The target was a CBS domain-containing protein from Pseudomonadota. The site addressed by the 64-residue minibinder comprised exposed strands of the target, their neighboring loops and part of a nearby helix. All structures and outcomes described here were computed, and none was tested experimentally.

Target sequence: MLVSDVMTRGCTTCDRTTSLQEAASIMNREDIGILPVSEDERLIGMITDRDIVIRGVAEDKVPHETKVAELMSDEVYYCFDDQLCEDVATNMAELQVRRLPVVDRNKRLVGIVTIGDLAARGAPAKAKKALQGVSSDSPSQT

Starting binder sequence: LELDFDKSDEGEKKDNVYLYYWKSEEDGKDIYSLIIDYPNRIKHFKYLEFDTEEELKKEIEKYL

Folding the sequences together gives this model.
Amino acid sequence: MLVSDVMTRGCTTCDRTTSLQEAASIMNREDIGILPVSEDERLIGMITDRDIVIRGVAEDKVPHETKVAELMSDEVYYCFDDQLCEDVATNMAELQVRRLPVVDRNKRLVGIVTIGDLAARGAPAKAKKALQGVSSDSPSQT
Amino acid sequence: LELDFDKSDEGEKKDNVYLYYWKSEEDGKDIYSLIIDYPNRIKHFKYLEFDTEEELKKEIEKYL
Repeated sequence: MLVSDVMTRGCTTCDRTTSLQEAASIMNREDIGILPVSEDERLIGMITDRDIVIRGVAEDKVPHETKVAELMSDEVYYCFDDQLCEDVATNMAELQVRRLPVVDRNKRLVGIVTIGDLAARGAPAKAKKALQGVSSDSPSQT
Repeated sequence: LELDFDKSDEGEKKDNVYLYYWKSEEDGKDIYSLIIDYPNRIKHFKYLEFDTEEELKKEIEKYL
């Protein structure tokens, strides 16, 4: 089963000049905590609501005047839409991440996949075991 | 080193990395962008911006 079979297609994005205030507004309106940053459909970065709080607000950045490009993750993990869900689930467990942006072979953003998508829909036993491994970082809860 | 900004979509392979670079404009100023892509087992890229073509060239030369 390929990542393209289970991924969420058509994700909301922003561009490098989007302000922190506008990025937070998009996240609130769309009920999302992560926002891919693109230029001409090319993925160039990722920004989270945590990034806005910790690297923006905590550092006294002006939300209307600060652009996402200043805070976004400049090292981005990704997967291809033609990868096996099993392999991507293994990589996500090793990275301890719950979401990956999905690109095509031209490096254009085509979706987002979550570890939950792999466990529920791409559902080999390995994906469910990888989800348990991510949760075990809380020593009192696993 | 001469850069061809018209061929940025295909990437240039060097030492098991792919380099994608392009020129854009923001507020009347040129921006020189670079993706250093590592497509191996743990797939990831780095995104960098430079104010000048010379700074971009200097970074690219680290991979030649």

In the starting model, the binder's fourth strand and the loop before it lay along the target, with binder Lys43, Phe45 and Tyr47 forming backbone hydrogen bonds to target Tyr78, Val76 and Asp74, respectively. Acidic binder residues formed salt bridges with target Arg16, Arg42, Lys67, Lys107 and Arg108. Each trial applied its swaps to the best design so far, and only predicted improvements were carried forward.

In the first trial, modeling suggested that, upon Asp9Ser/Lys43Pro, the binder gained affinity. Ser9 gave up the salt bridges to target Arg42 and Arg108. Binder Pro43 lost contact with target Gln83 but kept the backbone bond to Tyr78 and the packing on Tyr78 and Phe80, and binder Pro39 now also rested on Phe80. Proline restricts backbone motion and may have steadied this loop, although neither swap was tested alone. Both were carried forward.

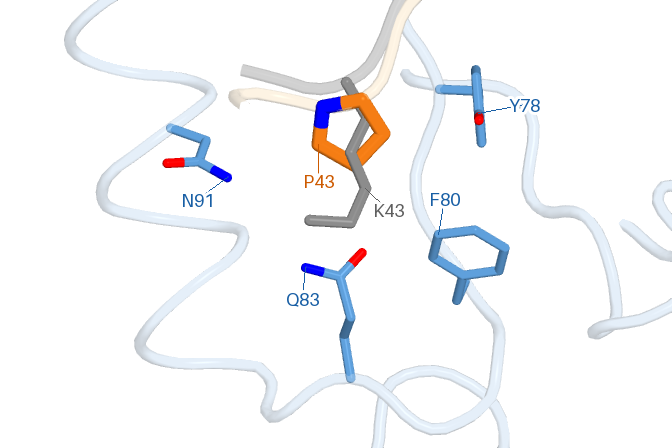
Lys43Pro near target Tyr78, Phe80 and Gln83, with the old side chain gray, the new one orange and target residues blue. Only one of the repeated predictions is pictured each time, with dashes for its possible hydrogen bonds; only those that persist from model to model count as bonds in the text.

Relative to the best design so far, Ile42Glu/Phe45Val/Tyr47Ile was predicted to make the interaction much weaker. No reliable binding geometry emerged. Binder Phe45 had covered target Leu43, Ile44, Val76 and Tyr78, and binder Tyr47 had covered target Ile44 and Met72. Shrinking both rings, while placing a charge where binder Ile42 had met target Tyr77 and Leu95, probably removed too much nonpolar contact.

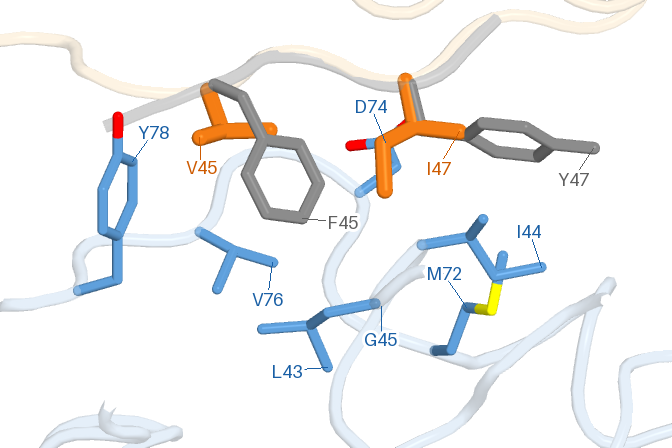
Phe45Val and Tyr47Ile laid onto the earlier pose, near target Leu43, Ile44, Met72, Val76 and Tyr78.

For Tyr20Asp/Ile35Leu/Phe45Gln, the computed binding outlook was strongly negative. The binder could not be placed with confidence. Its Tyr20 and Ile35 had both leaned on target Arg42, and a polar glutamine was probably a poor match for the hydrophobic patch beneath binder position 45.

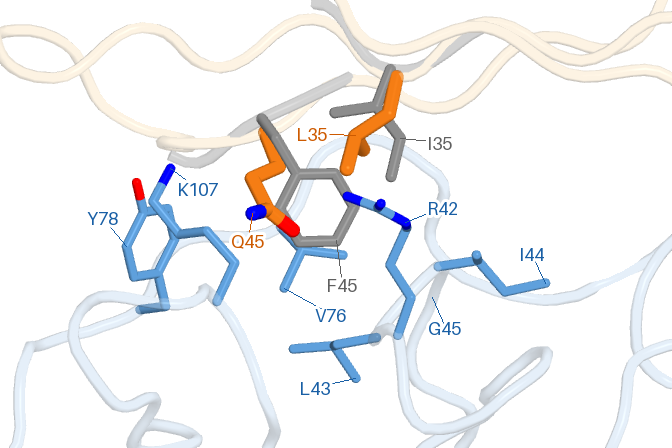
Phe45Gln and Ile35Leu laid onto the earlier pose, near target Arg42, Leu43, Ile44, Val76 and Tyr78.

Upon Ser8Asn/Pro43Lys, the modeled binder lost affinity. Neither residue at binder position 8 made a steady contact. The restored Lys43 regained target Gln83, but binder Pro39 no longer packed on target Phe80. This reversal supported a role for Pro43 in positioning the loop, though Asn8 could also have contributed.

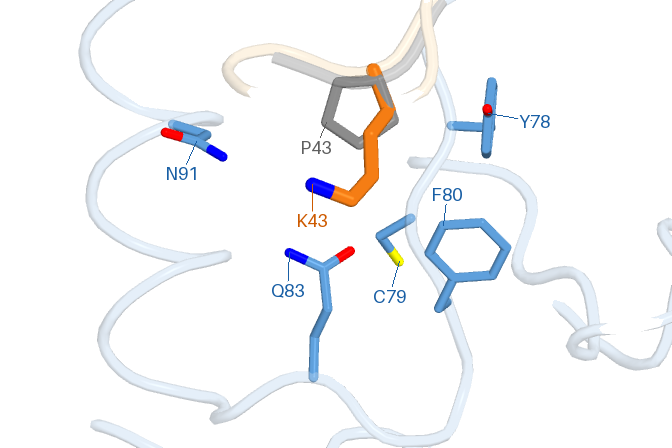
Pro43Lys beside target Tyr78, Phe80 and Gln83.

The Asp27Glu/Phe45Ala swaps made the predicted interaction weaker. Binder Glu27 preserved the salt bridge to target Lys67. Binder Ala45 kept the backbone bond to target Val76 but lost all of the ring's packing, and binder Trp22 lost its packing on target Arg42. Strand pairing thus survived, and the uncovered hydrophobic patch was the likelier cause.

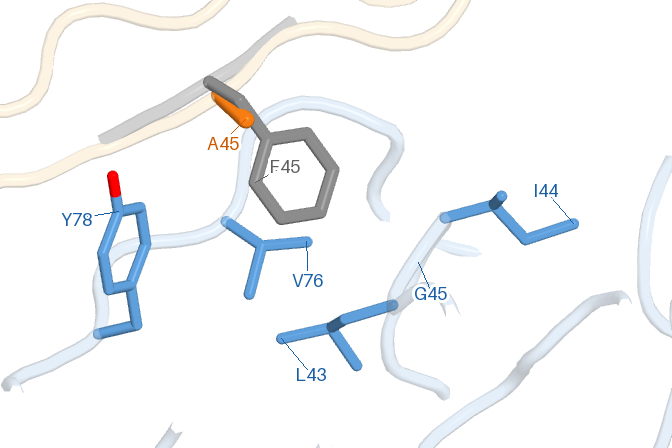
Phe45Ala with target Leu43, Ile44, Val76 and Tyr78.

With Ser8Trp/Pro43Asn/His44Arg, the modeled prospects for binding were far poorer. The binder adopted a different pose, its Trp8 lying on target Ala120 and Arg121 and its Asn43 on Val134. Binder Arg44, replacing a histidine that had packed on target Tyr77, hydrogen-bonded to target Gln96 but sat near the like charge of Arg98. These contacts apparently did not make up for the lost pairing with target Tyr78.

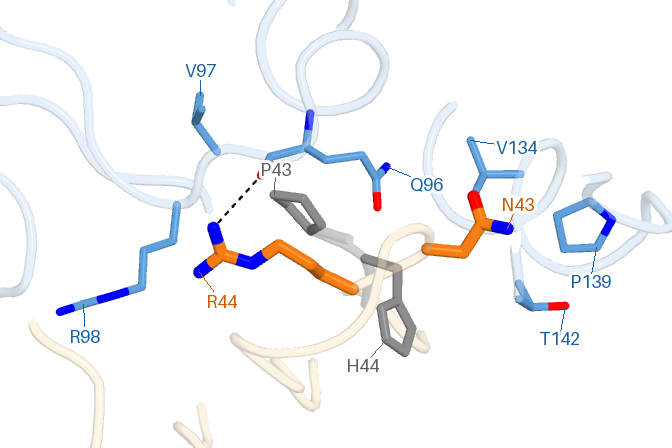
Pro43Asn and His44Arg near target Gln96, Arg98 and Val134, with the old binder laid onto the new pose.

Modeling indicated that, upon Ile35Val/Asp37Tyr, affinity fell sharply. Binder Asp37 had provided a hydrogen bond to target Tyr78 and a salt bridge to Lys107, the latter impossible for a neutral tyrosine. The pose changed again, with binder Tyr37 against target Gln96, Val97 and Arg98, and binder Val35 only grazing target Leu131. The small acid may have helped fix the original orientation.

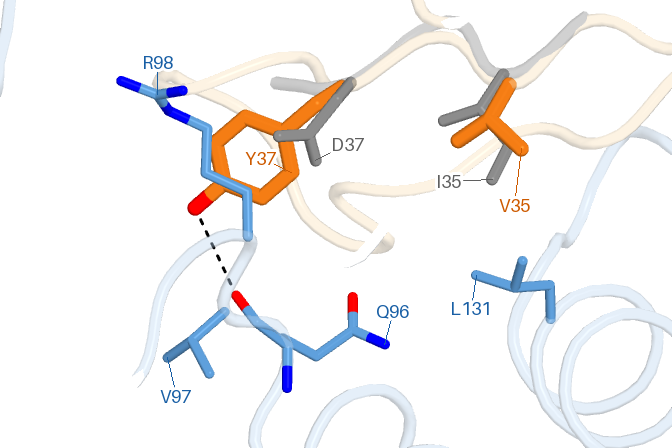
Asp37Tyr and Ile35Val near target Gln96, Val97, Arg98 and Leu131, with the old binder laid onto the new pose.

Compared with the best design so far, Ser9Val/Glu26Leu/Phe45Leu gave a much weaker predicted interaction. Binder Val9, like the serine, only brushed target Arg42. Binder Leu26 still touched target Thr17 but forfeited the salt bridges to Arg16 and Lys67, while binder Leu45 retained target Val76 and Tyr78 but lost Leu43 and Ile44. Both charge pairing and nonpolar coverage had diminished, and either could have mattered.

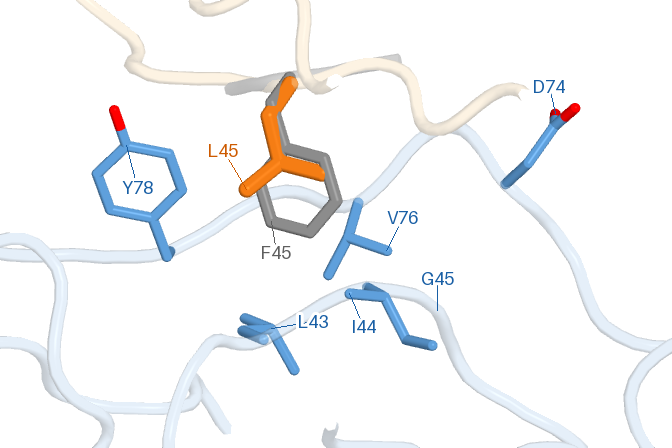
Phe45Leu with target Leu43, Ile44, Val76 and Tyr78.

The computed outlook for Glu26Asp/Pro43Val/Phe45Asn was very unfavorable. No dependable pose was found. In the binder, Asp26 kept its charge but had less reach, Val43 lacked proline's constraint, and Asn45 offered a small amide in place of a nonpolar ring. Their separate effects could not be resolved.

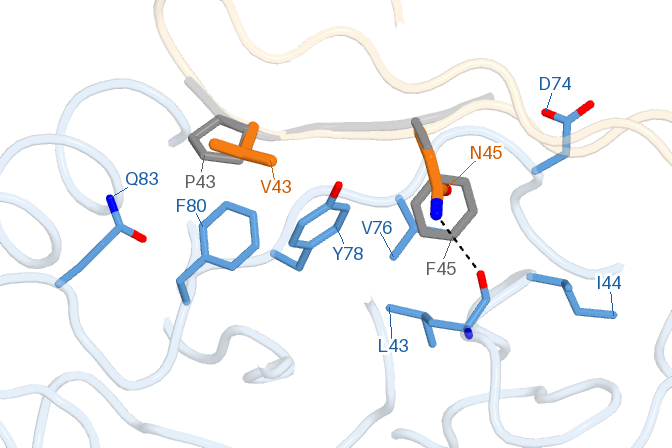
Phe45Asn and Pro43Val with target Leu43, Ile44, Val76, Tyr78 and Phe80.

Upon Tyr38His/His44Gln, the binder was predicted to lose much of its affinity. Its placement became uncertain. Binder Tyr38 had only skimmed target Tyr78, and binder His44 had rested on target Tyr77. Such modest contacts did not readily explain so large a loss, and these rings may also have supported the binder's own structure.

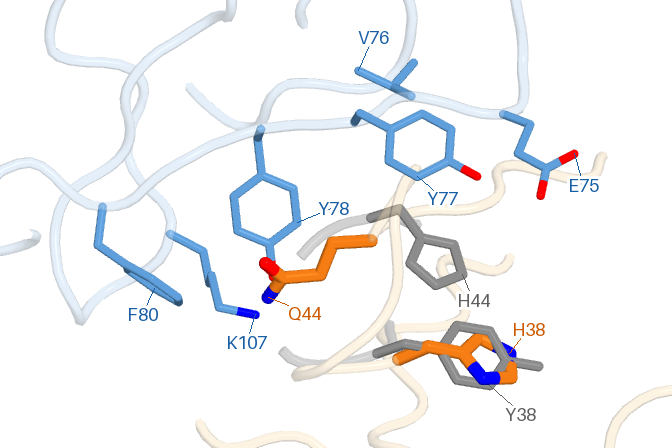
His44Gln and Tyr38His laid onto the earlier pose, near target Glu75, Tyr77 and Tyr78.

The Tyr20Phe/Phe45Asn/Tyr47Leu swaps weakened the modeled interaction greatly. Again no credible pose emerged. Binder Phe20 retained the ring that had lain on target Arg42, so the more probable cause was the removal of both aromatic side chains from the binder's pairing strand.

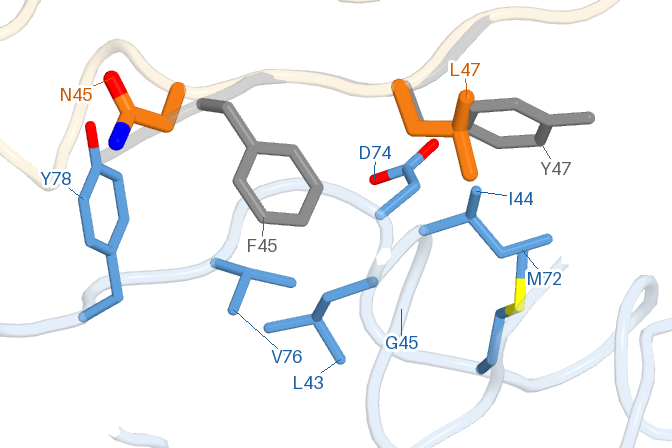
Phe45Asn and Tyr47Leu laid onto the earlier pose, near target Ile44, Met72, Val76 and Tyr78.

For Ile42Val/Phe45Leu, the predicted binding outlook was markedly worse. Although both swaps preserved hydrophobicity, the binder had no well-defined position. Its Ile42 had spanned target Tyr77, Asn91, Glu94 and Leu95. Trimming it together with binder Phe45 suggested that size and shape mattered as well as nonpolar character.

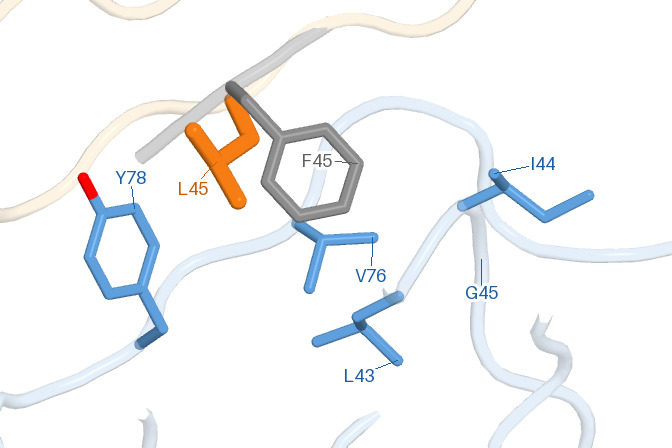
Phe45Leu laid onto the earlier pose, near target Leu43, Ile44, Val76 and Tyr78.

Modeling suggested that, upon Glu12Ile/Ile31Leu/Arg41Asp, affinity rose. Binder Leu31 packed on target Arg16, which the isoleucine had scarcely reached, perhaps because leucine branches farther from the backbone. Binder position 12 remained out of contact. Binder Arg41 had by then no steady partner, and Asp41 only grazed target Asn91. The new packing was a plausible but unisolated source of the gain, and all three swaps were carried forward.

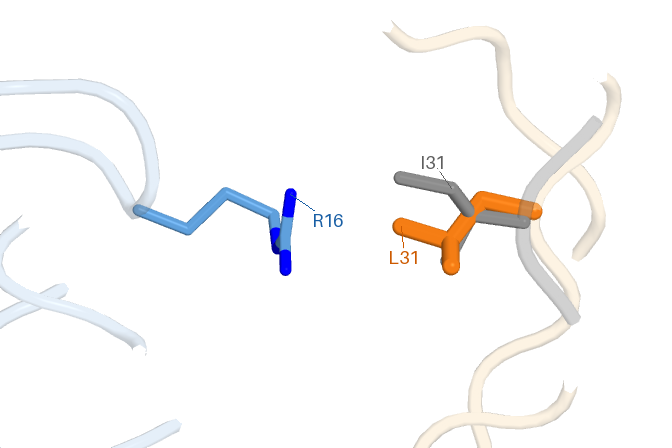
Ile31Leu beside target Arg16.

Relative to this new best design so far, Pro39Leu/Phe45Leu made the predicted interaction weaker. Binder Leu39 left target Phe80 and only brushed Tyr78 and Lys107. This time binder Leu45 kept all of the phenylalanine's partners, but binder Trp22 lost its hydrogen bond to target Glu39 and its packing on Arg42. The cost may therefore have arisen in the loop or around the tryptophan.

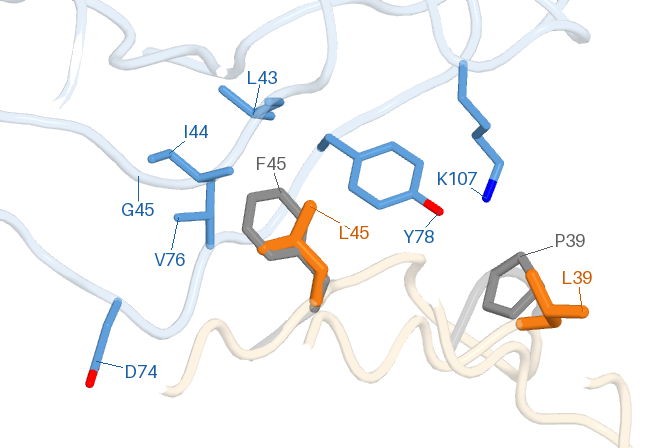
Phe45Leu and Pro39Leu with target Leu43, Ile44, Val76, Tyr78 and Lys107.

With Tyr18Arg/Asp41Lys/His44Arg, the computed prospects for binding dropped steeply. The pose shifted, and binder Lys41 found no stable partner. Binder Arg18 formed a salt bridge to target Asp31, and binder Arg44 again bonded to target Gln96, but both lay near target Arg98, where repulsion was possible. Both variants containing His44Arg had thus abandoned the original pose.

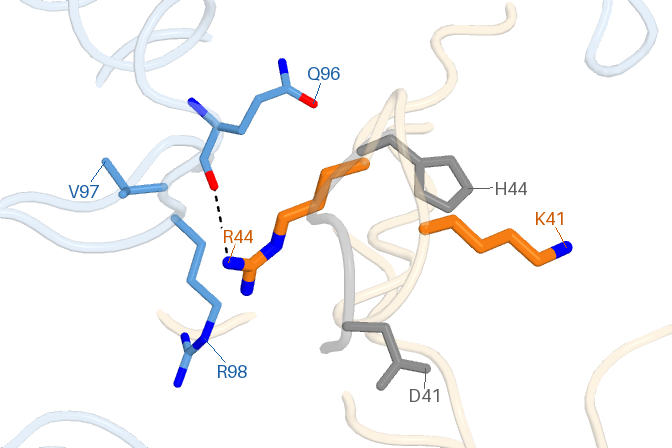
His44Arg and Asp41Lys with target Gln96, Val97 and Arg98, the old binder laid onto the new pose.

Upon Gly11Glu/Asp41His/Pro43Lys, the modeled binder lost substantial affinity. Its position 11 stayed clear of the target, and its His41 only grazed target Asn91. Binder Lys43 again added target Gln83, while binder Ile42 lost target Asn91. These small changes did not account for the size of the loss, though its direction matched the earlier return to lysine.

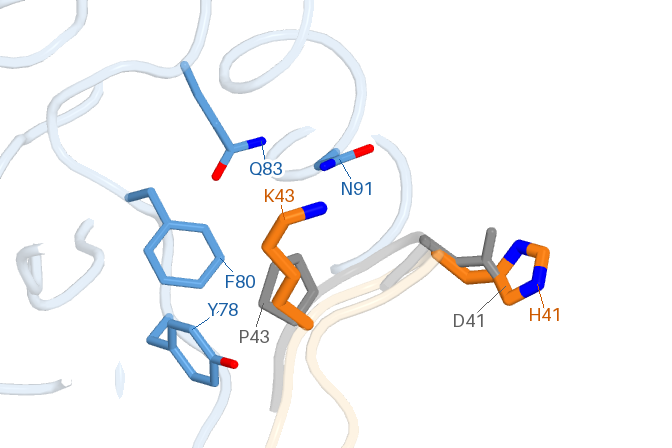
Pro43Lys and Asp41His near target Tyr78, Phe80, Gln83 and Asn91.

Against the best design so far, Ser9Ile/Ser24Met/Leu31Tyr was predicted to make the interaction far weaker. Binder Ile9 made no lasting contact. Binder Met24 packed on target Glu39, and binder Tyr31 kept target Arg16 while hydrogen-bonding to Glu39, as did binder Ser33 and Tyr47. However, binder Glu49 now lay near that acid, and binder Asp27 lost its salt bridge to target Lys67. Poorer charge pairing may have outweighed the added contacts.

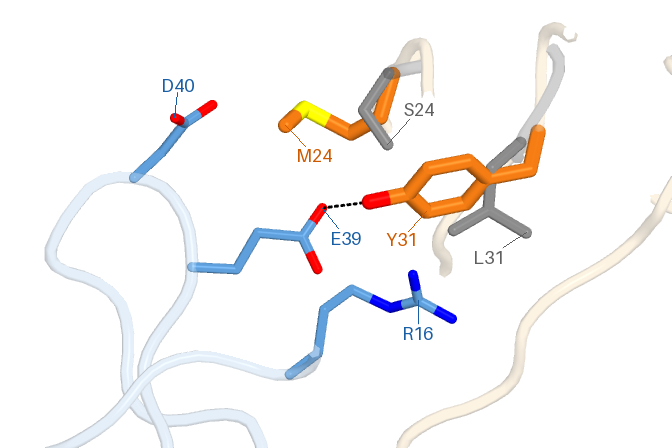
Leu31Tyr and Ser24Met near target Arg16, Glu39 and Asp40.

The best design overall came from the thirteenth trial and carried Asp9Ser/Glu12Ile/Ile31Leu/Arg41Asp/Lys43Pro. Its interface was modeled with confidence, and its predicted binding was far better than that of the starting design.

Final binder sequence: LELDFDKSSEGIKKDNVYLYYWKSEEDGKDLYSLIIDYPNDIPHFKYLEFDTEEELKKEIEKYL

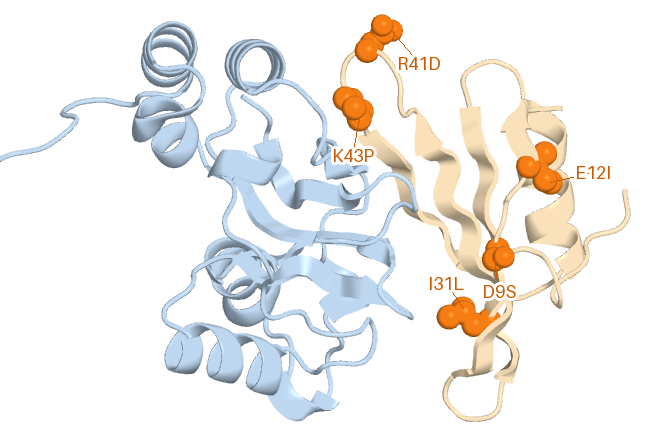
The final complex, with the target pale blue, the binder pale orange and the side chains that differ from the start as orange spheres.

Overall, the predictions favored a binder whose residues 43, 45 and 47 paired through the backbone with target Tyr78, Val76 and Asp74. They favored aromatic side chains at binder positions 45 and 47, covering target Leu43, Ile44, Val76, Tyr78 and Met72. Every variant lacking Phe45 fared worse, although that residue was never changed alone. Alongside, the preferred binder had Ile42 against target Tyr77 and Leu95, His44 on target Tyr77, and prolines at 39 and 43 against target Phe80.

Around this core, the models favored acids at binder positions 26, 27, 37 and 49, facing target Arg16, Lys67 and Lys107. Binder Leu31 packed on target Arg16, and binder Tyr20, Trp22 and Ile35 on target Arg42, with Trp22 also hydrogen-bonding to target Glu39. The predictions argued against smaller or polar residues over the hydrophobic patch, removal of the proline at 43 or the acids at 26 and 37, arginine at 44, and extra contacts gained at the expense of charge pairing.